# Mutating a minibinder against holo-[acyl-carrier-protein] synthase

The starting design is a 64-residue minibinder that lies against holo-[acyl-carrier-protein] synthase from Alicyclobacillaceae. All structures and binding outcomes here are computed, and none has been measured.

Target sequence: MSAEGETGVILGMGTDVVEIHRIRQAYERYGERLLLRVLAPGELAAAARMVEPRRIEYLAGRFAAKEALAKAAGMGLGRLRMAAVEVRLTPSGLTAVWLDAGMAQAFAGEAWHVSIAHGRTVAVATAIRERRDGAETSGRART

Starting design: DEDEELGLYVEGPPKSPIAKLSLKIARKAAKRPSGGPNSPLSRFLRAMEEAKGDDAEFDRLYFQ

Predicted starting complex, target first:
């Protein structure tokens, strides 16, 4: 139901766990092409200021977060263009900024809550999709 | 604590109750096995490999 301290409903959530060594191996093989596939422009700029191993960990976290976002959005695998969503820090924590105009319109009026944690071997992320108070669930489908 | 046991560190610590909930869920998920041939990462990397550096081919393979 609604999260404490806010009047809204949870429309979806997702999690994903990514093995960091697999991201490292992929980066060694594909280099910048991998970054461009996963990271939004603002995230690319942030990654460019990082040194290893932080950059690999960051990339793993962002991959996990964007898969978690896709799941929370109710999308199938491969339906989310990862570079078209930015995971951005705000005063209340990490959120999603939808850079694709269609997605931004589809999710208008919703709040997205992202958490990313980095361990020794994995990065893990969760995304929670919330509709604020007074909004009707846009996912009320005609099924 | 559980973060130290897992060696976890948290990016952008959450401030709101719902953001804290998302972190609690992430910590529990971190304890599960990951990977496998059908995982999201495996599917993504397969498309990267099969596209052989062709961005248009990656899009065809990955997005359908």
């Amino acid at each position: 139901m609604s999260a404490e301290g806010e009047t809204g409903v949870i429309l979806g959530m997702g999690t994903d766990v990514v093995e960091i060594h697999r991201i490292r191996q992929a980066y060694e093989r594909y280099g910048e092409r991998l970054l461009l596939r996963v990271l939004a422009p603002g995230e690319l700029a942030a990654a460019a200021r990082m040194v290893e191993p932080r950059r690999i960990e960051y990339l793993a976290g962002r991959f996990a977060a964007k898969e978690a976002l896709a799941k929370a959005a109710g999308m199938g695998l491969g339906r989310l263009r990862m570079a078209a969503v930015e995971v951005r820090l705000t005063p209340s924590g990490l959120t999603a900024v939808w850079l694709d105009a269609g997605m931004a319109q589809a999710f208008a009026g919703e709040a997205w809550h992202v958490s990313i944690a980095h361990g020794r071997t994995v990065a893990v992320a969760t995304a929670i999709r919330e509709r604020r108070d007074g909004a009707e669930t846009s996912g009320r489908a005609r099924t | 604590d559980e973060d130290e046991e897992l060696g976890l560190y948290v990016e952008g610590p959450p401030k709101s109750p719902i953001a804290k909930l998302s972190l609690k869920i992430a910590r529990k998920a971190a304890k599960r096995p990951s990977g496998g041939p059908n995982s999201p990462l495996s599917r993504f990397l397969r498309a990267m490999e099969e596209a052989k550096g062709d961005d248009a081919e990656f899009d065809r393979l990955y997005f359908q």

The binder's first strand and following loop pair with the target's strand at Ile116 to His118, and its second helix lies across the target's sheet. Its third and fourth helices meet the target's helices and the loop from Leu77 to Arg81. Each mutant is built on the best design so far, the incumbent, and compared with it. Mutations always name binder residues.

## Ala19Leu, Leu23Ser and Pro40Gln

Ala19 and Leu23, in the second helix, both meet the target's Ser115, and Pro40, in the third, touches its Glu67. Is this mutant expected to keep, gain or lose binding?

It is likely to keep it, and the starting design remains the incumbent. Leu19 reaches the target's His113, Ser23 retains only a backbone hydrogen bond to Ser115, and Gln40 adds Leu77. Small gains and losses may cancel.

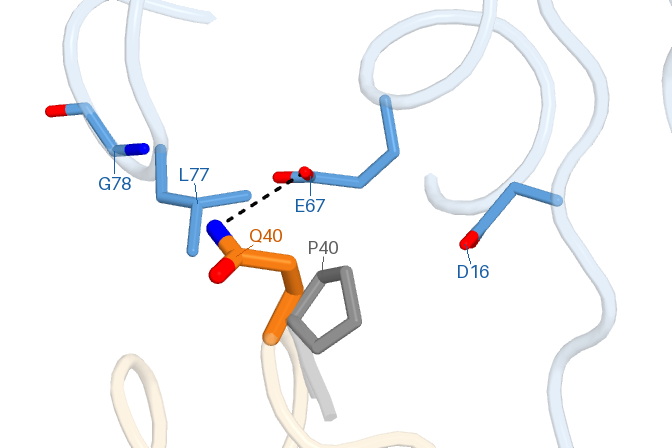
Pro40Gln beside the target's Glu67 and Leu77, with the old side chain gray, the new one orange and target residues blue. These views use one predicted model apiece and draw its polar contacts as dashes; the text follows the consensus of the predictions, so the two can differ.

## Phe63Leu

The binder's Phe63, in the fourth helix, lies along the target's loop from Gly78 to Arg81. Does leucine make the binder less effective?

No, it is predicted to be about equally effective, and the incumbent stays. Leu63 touches only the target's Arg79 and Arg81, which suggests that the ring's wider coverage is dispensable.

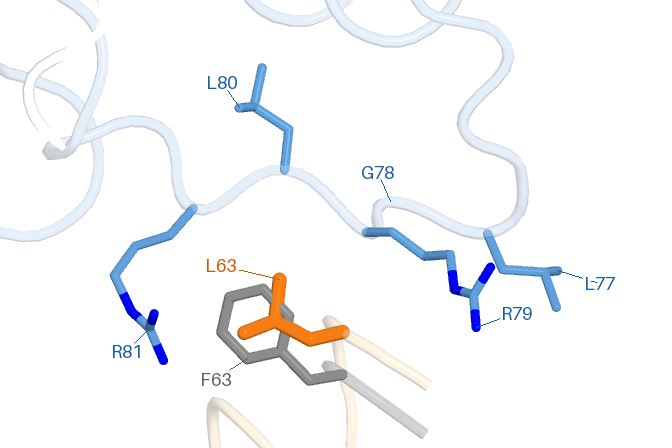
Phe63Leu beside the target's loop from Leu77 to Arg81.

## Ile18Leu, Ser34Val and Glu49Lys

Ile18, in the second helix, touches the target's Ile10, His113 and Ile128, and the loop residue Ser34 touches its Val17. Glu49, in the third helix, forms a salt bridge with the target's Arg29 and hydrogen bonds with its Tyr30. What do these mutations do to affinity?

They raise predicted affinity, and all three enter the new incumbent. Leu18 trades the target's Ile128 for Glu130, Val34 adds Glu19, and Lys49 keeps only the backbone bond to Tyr30. Valine may suit the nonpolar Val17 better than serine does, but no mutation can be credited alone.

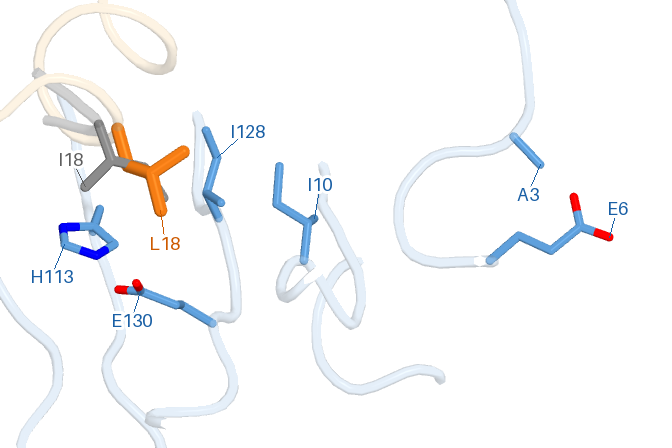
Ile18Leu near the target's Ile10, His113, Ile128 and Glu130.

## Pro14Asn, Leu45Met and Phe63Met

Pro14, in a loop, grazes the target's Ser92. Leu45, in the third helix, rests on the target's Ala26, and Phe63 covers its Gly78 to Arg81. Should binding hold, rise or fall?

It is expected to hold, so nothing is carried forward. Asn14 finds no lasting partner, Met45 still meets the target's Ala26, and Met63 keeps only Arg79. Flexible, nonpolar methionine seems an adequate substitute at both sites.

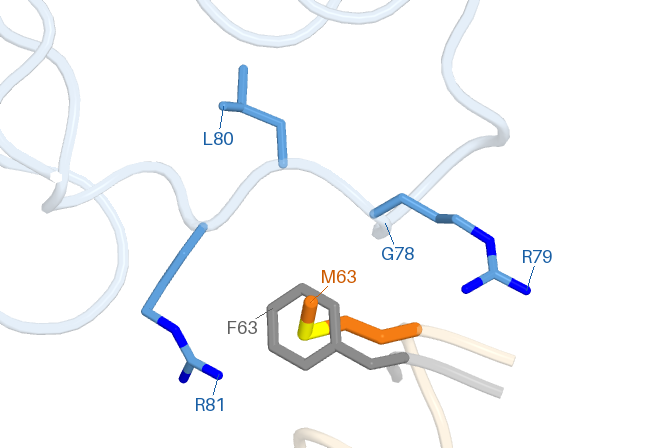
Phe63Met beside the target's Gly78 to Arg81.

## Lys52Ala

Lys52 sits in a loop without lasting target contact. Does trimming it weaken the binder?

No, modelled binding is about the same, and the incumbent stands. Ala52 has no steady partner either, so this side chain probably contributes little.

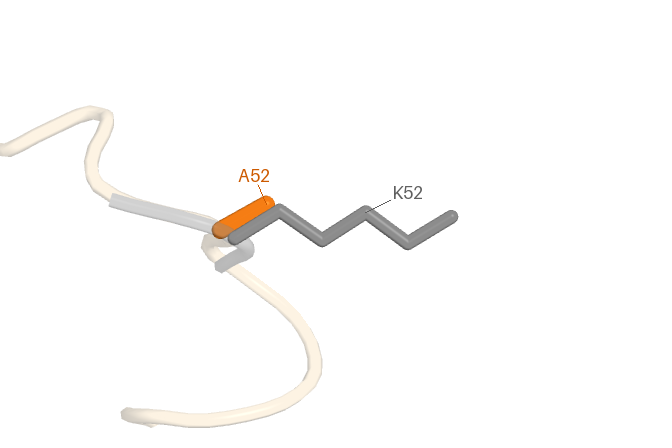
Lys52Ala, with no target residue near enough to draw.

## Glu11Val, Pro13Ser and Phe44Asn

Glu11, just past the first strand, forms a salt bridge with the target's Arg62 and a hydrogen bond with its His118. Pro13 brushes the target's Gly93, while Phe44, in the third helix, nestles among its Leu34, Arg37, Val38 and Phe63. How does affinity respond?

Predicted affinity drops sharply, and the mutant is discarded. Val11 keeps the backbone pairing with the target's Ile116 but loses both polar side-chain links. Asn44 touches only the target's Phe63, leaving a largely hydrophobic pocket underfilled. Ser13's new hydrogen bond to the target's Ser92 backbone apparently cannot compensate.

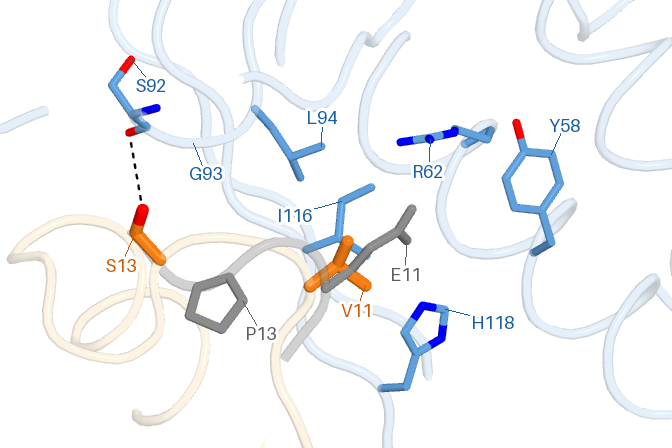
Glu11Val and Pro13Ser near the target's Arg62, Ser92, Ile116 and His118.

## Tyr9Trp, Val34Ile and Tyr62Leu

Tyr9, in the first strand, pairs with the target's His118, and Val34 touches its Val17 and Glu19. Tyr62, in the fourth helix, hydrogen-bonds to the target's Glu67 and rests on Gly78. Will this mutant keep, gain or lose binding?

It is likely to lose binding and is set aside. Trp9 and Ile34 retain their partners, but Leu62 cannot bond to the target's Glu67, and the binder's neighbouring Phe63 loses contacts. The missing tyrosine is a plausible cause.

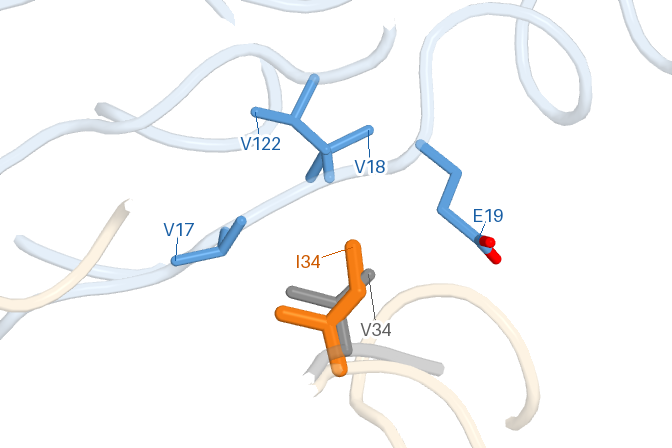
Val34Ile beside the target's Val17 and Glu19.

## Gly7His, Pro40His and Phe58Glu

Gly7, in a loop, skims the target's His118 and Gly119, and Pro40 touches its Glu67. Phe58, in the fourth helix, leans on the target's Arg37. Is the mutant a less effective binder?

Yes, it is predicted to be, so the incumbent stays. His7 remains peripheral, His40 hydrogen-bonds to the target's Glu67, and Glu58 forms salt bridges with Arg33 and Arg37. However, the binder's Asp55 loses its own bridge to that Arg37. Neighbouring acids may compete, and an aromatic face may suit the arginine better.

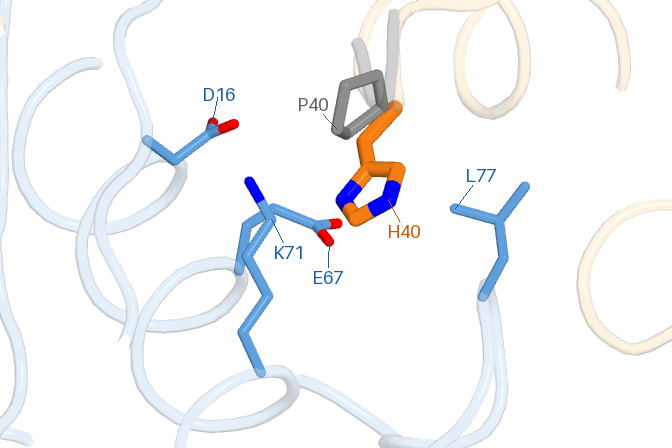
Pro40His near the target's Glu67 and Leu77.

## Lys15Phe, Ala29Val and Met48Leu

The loop residue Lys15 makes a backbone bond with the target's Ser92, and Ala29, in the second helix, lightly meets its sheet. Met48, in the third helix, spans the target's Tyr30, Arg33, Leu34 and Arg37. What happens to affinity?

The model leaves it about level, and the incumbent is unchanged. Phe15 loses steady contact, Val29 meets the target's Val122, and Leu48 keeps only Tyr30. New nonpolar contacts may offset the losses.

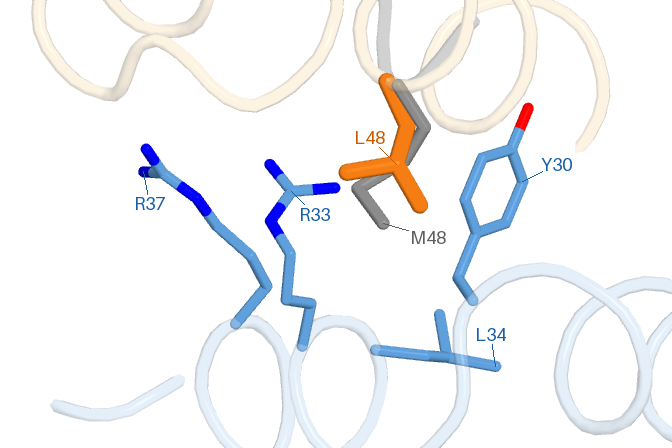
Met48Leu beside the target's Tyr30, Arg33, Leu34 and Arg37.

## Leu21Phe, Ala30Leu and Phe44Asn

In the second helix, Leu21 touches the target's Ile128 and Ala30 its Val124. Phe44 fills the pocket by the target's Leu34 and Val38. Is binding kept, gained or lost?

The prediction is a loss, and the mutant is dropped. Phe21 and Leu30 keep the same partners, while Asn44 again reaches only the target's Phe63. A small polar residue seems ill suited to this pocket, though it is never tested alone.

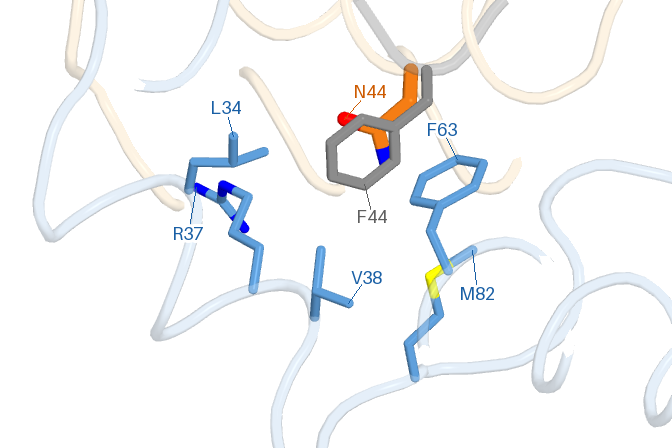
Phe44Asn among the target's Leu34, Arg37, Val38 and Phe63.

## Glu11Asp, Phe58Met and Phe63Tyr

Glu11 links the target's Arg62 and His118, Phe58 leans on its Arg37, and the binder's Phe63 lines its Gly78 to Arg81. Do these conservative mutations weaken binding?

Yes, computed binding is weaker, and none is kept. Asp11 bridges to the target's Arg54 and Arg62 but loses His118, so reach may matter as well as charge. Met58 meets the target's Arg37 without a ring, and Tyr63 loses Arg79; either could contribute.

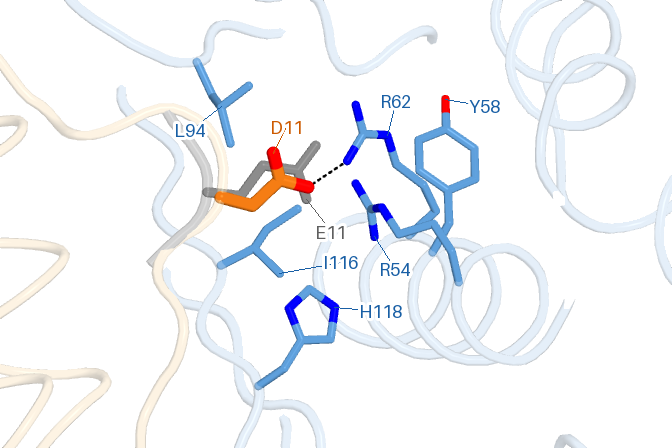
Glu11Asp near the target's Arg54, Arg62 and His118.

## Lys49Arg, Gly53Leu and Tyr62Phe

Lys49 bonds through backbone to the target's Tyr30, the loop residue Gly53 grazes its Arg33, and Tyr62 hydrogen-bonds to its Glu67. Where does affinity go?

It is predicted to fall, leaving the incumbent in place. Arg49 keeps its bond and Leu53 meets the target's Arg33, but Phe62 lacks the hydroxyl for Glu67. The binder's Asp59 also loses its salt bridge with the target's Arg37. The hydroxyl may matter, although replacing glycine could also strain the loop.

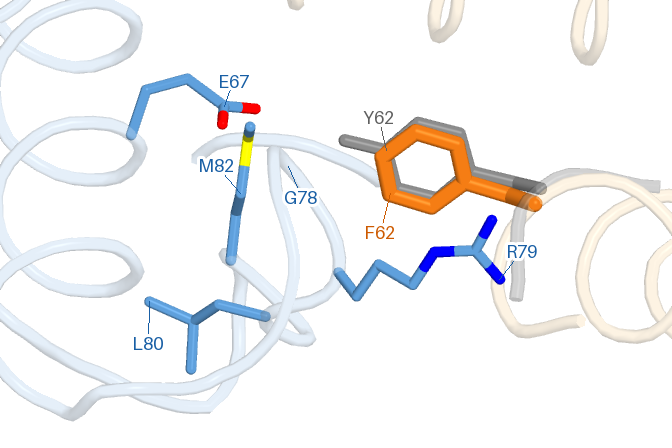
Tyr62Phe near the target's Glu67 and Gly78.

## Tyr9Asn, Glu11Asp and Leu41Tyr

Tyr9 and Glu11 both engage the target's His118, and Leu41, in the third helix, sits among its Arg22, Ile23 and Phe63. Should this mutant keep, gain or lose binding?

It is expected to lose a great deal and is discarded. Asn9 retains only backbone pairing, and Asp11 again misses the target's His118. Tyr41 extends to the target's Val18, while the binder's Val34 and Pro40 lose contacts, perhaps because the larger ring crowds the site.

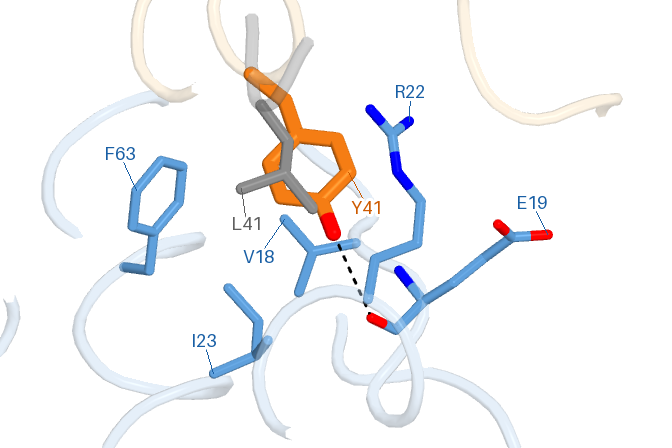
Leu41Tyr among the target's Val18, Arg22, Ile23 and Phe63.

## Pro14Gln

Pro14 only brushes the target's Ser92. Does glutamine make the binder less effective?

No, predicted binding is much the same, and the incumbent stays. Gln14 hydrogen-bonds to the target's Ser115, but such a bond may do little more than replace one with water.

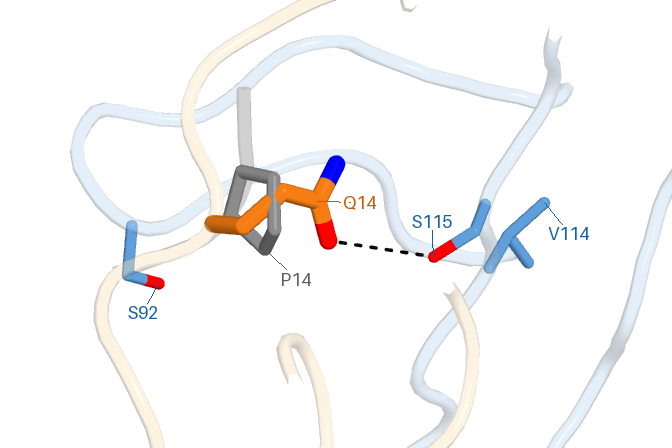
Pro14Gln near the target's Ser92, Val114 and Ser115.

## Glu11Gly, Lys15Glu and Gly53Leu

Glu11 holds the target's Arg62 and His118, Lys15 meets its Ser92, and Gly53 skims its Arg33. What is the effect on affinity?

Modelled affinity declines, so the mutant is dropped. Gly11 keeps only backbone pairing with the target's Ile116, Glu15 has no stable partner, and Leu53 touches Arg33. Losing the Ser92 contact was tolerated earlier, so suspicion falls on binder positions 11 and 53.

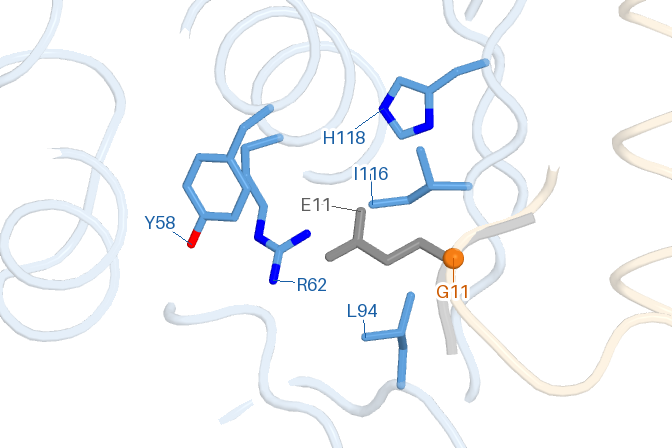
Glu11Gly near the target's Arg62, Ile116 and His118.

## Ser22Thr

Ser22, in the second helix, hydrogen-bonds to the target's Ser115 and, through backbone, to Thr126, and also touches Ile128. Is binding likely to hold, rise or fall?

It is likely to rise, and this mutant becomes the incumbent. Thr22 hydrogen-bonds to the target's Ser115 and Thr126 and now nestles against Ile116, Ala117 and Val124. The added methyl probably fills space on the sheet while the hydroxyl keeps polar partners satisfied.

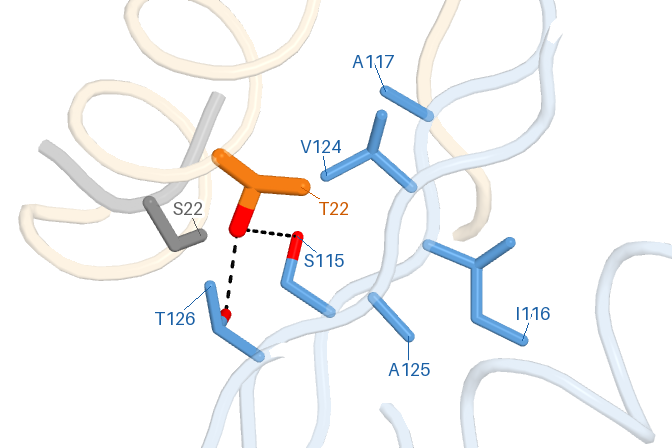
Ser22Thr against the target's Ser115 to Ala117 and Val124 to Thr126, with the old binder laid onto the new pose.

## Leu8Phe

Leu8, in the first strand, now only skims the target's His118 and Gly119. Does phenylalanine weaken the binder?

Yes, it is predicted to be far weaker, and leucine stays. Phe8 presses against the target's Ala117 to Gly119, but the binder's Glu5, Val10 and Glu11 lose contacts with Arg120, Ala117 and His118 respectively. The ring may disturb how the strands fit together.

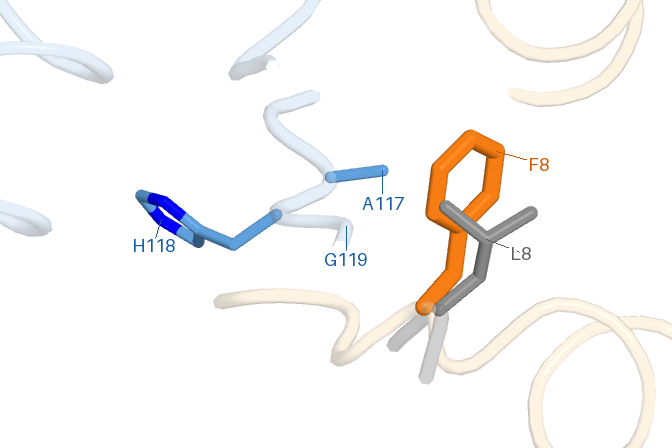
Leu8Phe beside the target's Ala117, His118 and Gly119.

## Leu18Ile, Leu45Tyr and Phe63Met

Leu18 now lies across the target's His113 to Ser115, Thr126 and Ile128. Leu45 rests on the target's Ala26, and the binder's Phe63 on its Gly78 to Arg81. What becomes of affinity?

Predicted affinity falls steeply, and the incumbent stands. Ile18 keeps the same partners, Tyr45 spreads to the target's Arg29 and Tyr30, and Met63 loses Leu80. Methionine at binder position 63 was tolerated before, so bulky Tyr45 or branched Ile18 seems likelier to blame, though the contacts cannot settle it.

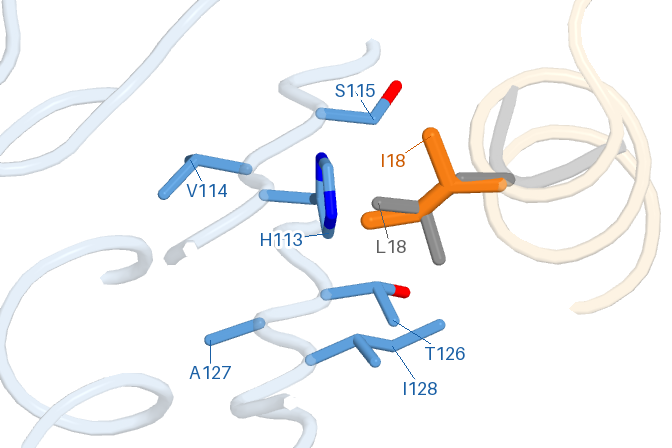
Leu18Ile over the target's His113 to Ser115 and Thr126 to Ile128.

## What the predictions favor

The best design carries Ile18Leu, Ser22Thr, Ser34Val and Glu49Lys. It is predicted to bind far better than the starting design, with a confidently modelled interface.

Final design: DEDEELGLYVEGPPKSPLAKLTLKIARKAAKRPVGGPNSPLSRFLRAMKEAKGDDAEFDRLYFQ

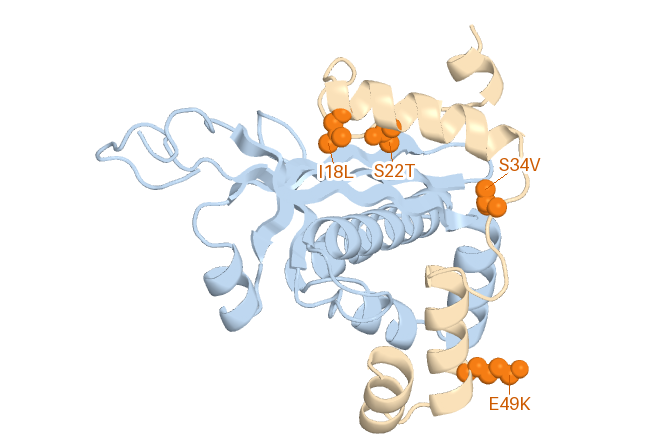
The final complex, with the target pale blue, the binder pale orange and side chains that differ from the start as orange spheres.

Along the target's sheet, the predictions favor backbone pairing with Ile116 and His118, and an acid at binder position 11 long enough to join Arg62 and His118. Threonine at binder position 22, the only gain traced to a single mutation, suits the mixed polar and nonpolar surface by the target's Ser115 and Thr126. Leucine at binder position 18 and valine at 34 belong to the favored combination.

Against the target's helices, they favor leucine at binder positions 41 and 45 and a large hydrophobe at 44. The target's Arg37 appears to suit the ring of the binder's Phe58, flanked by Asp55 and Asp59, and its Glu67 the hydroxyl of the binder's Tyr62. These preferences are inferred from combined mutations. Binder positions 14, 52 and 63 appear more forgiving.

The predictions argue most directly against phenylalanine at binder position 8. More tentatively, they disfavor tyrosine at 41 or 45, asparagine at 44, leucine at 53 and any shortening of Glu11, even when such a mutation adds contacts.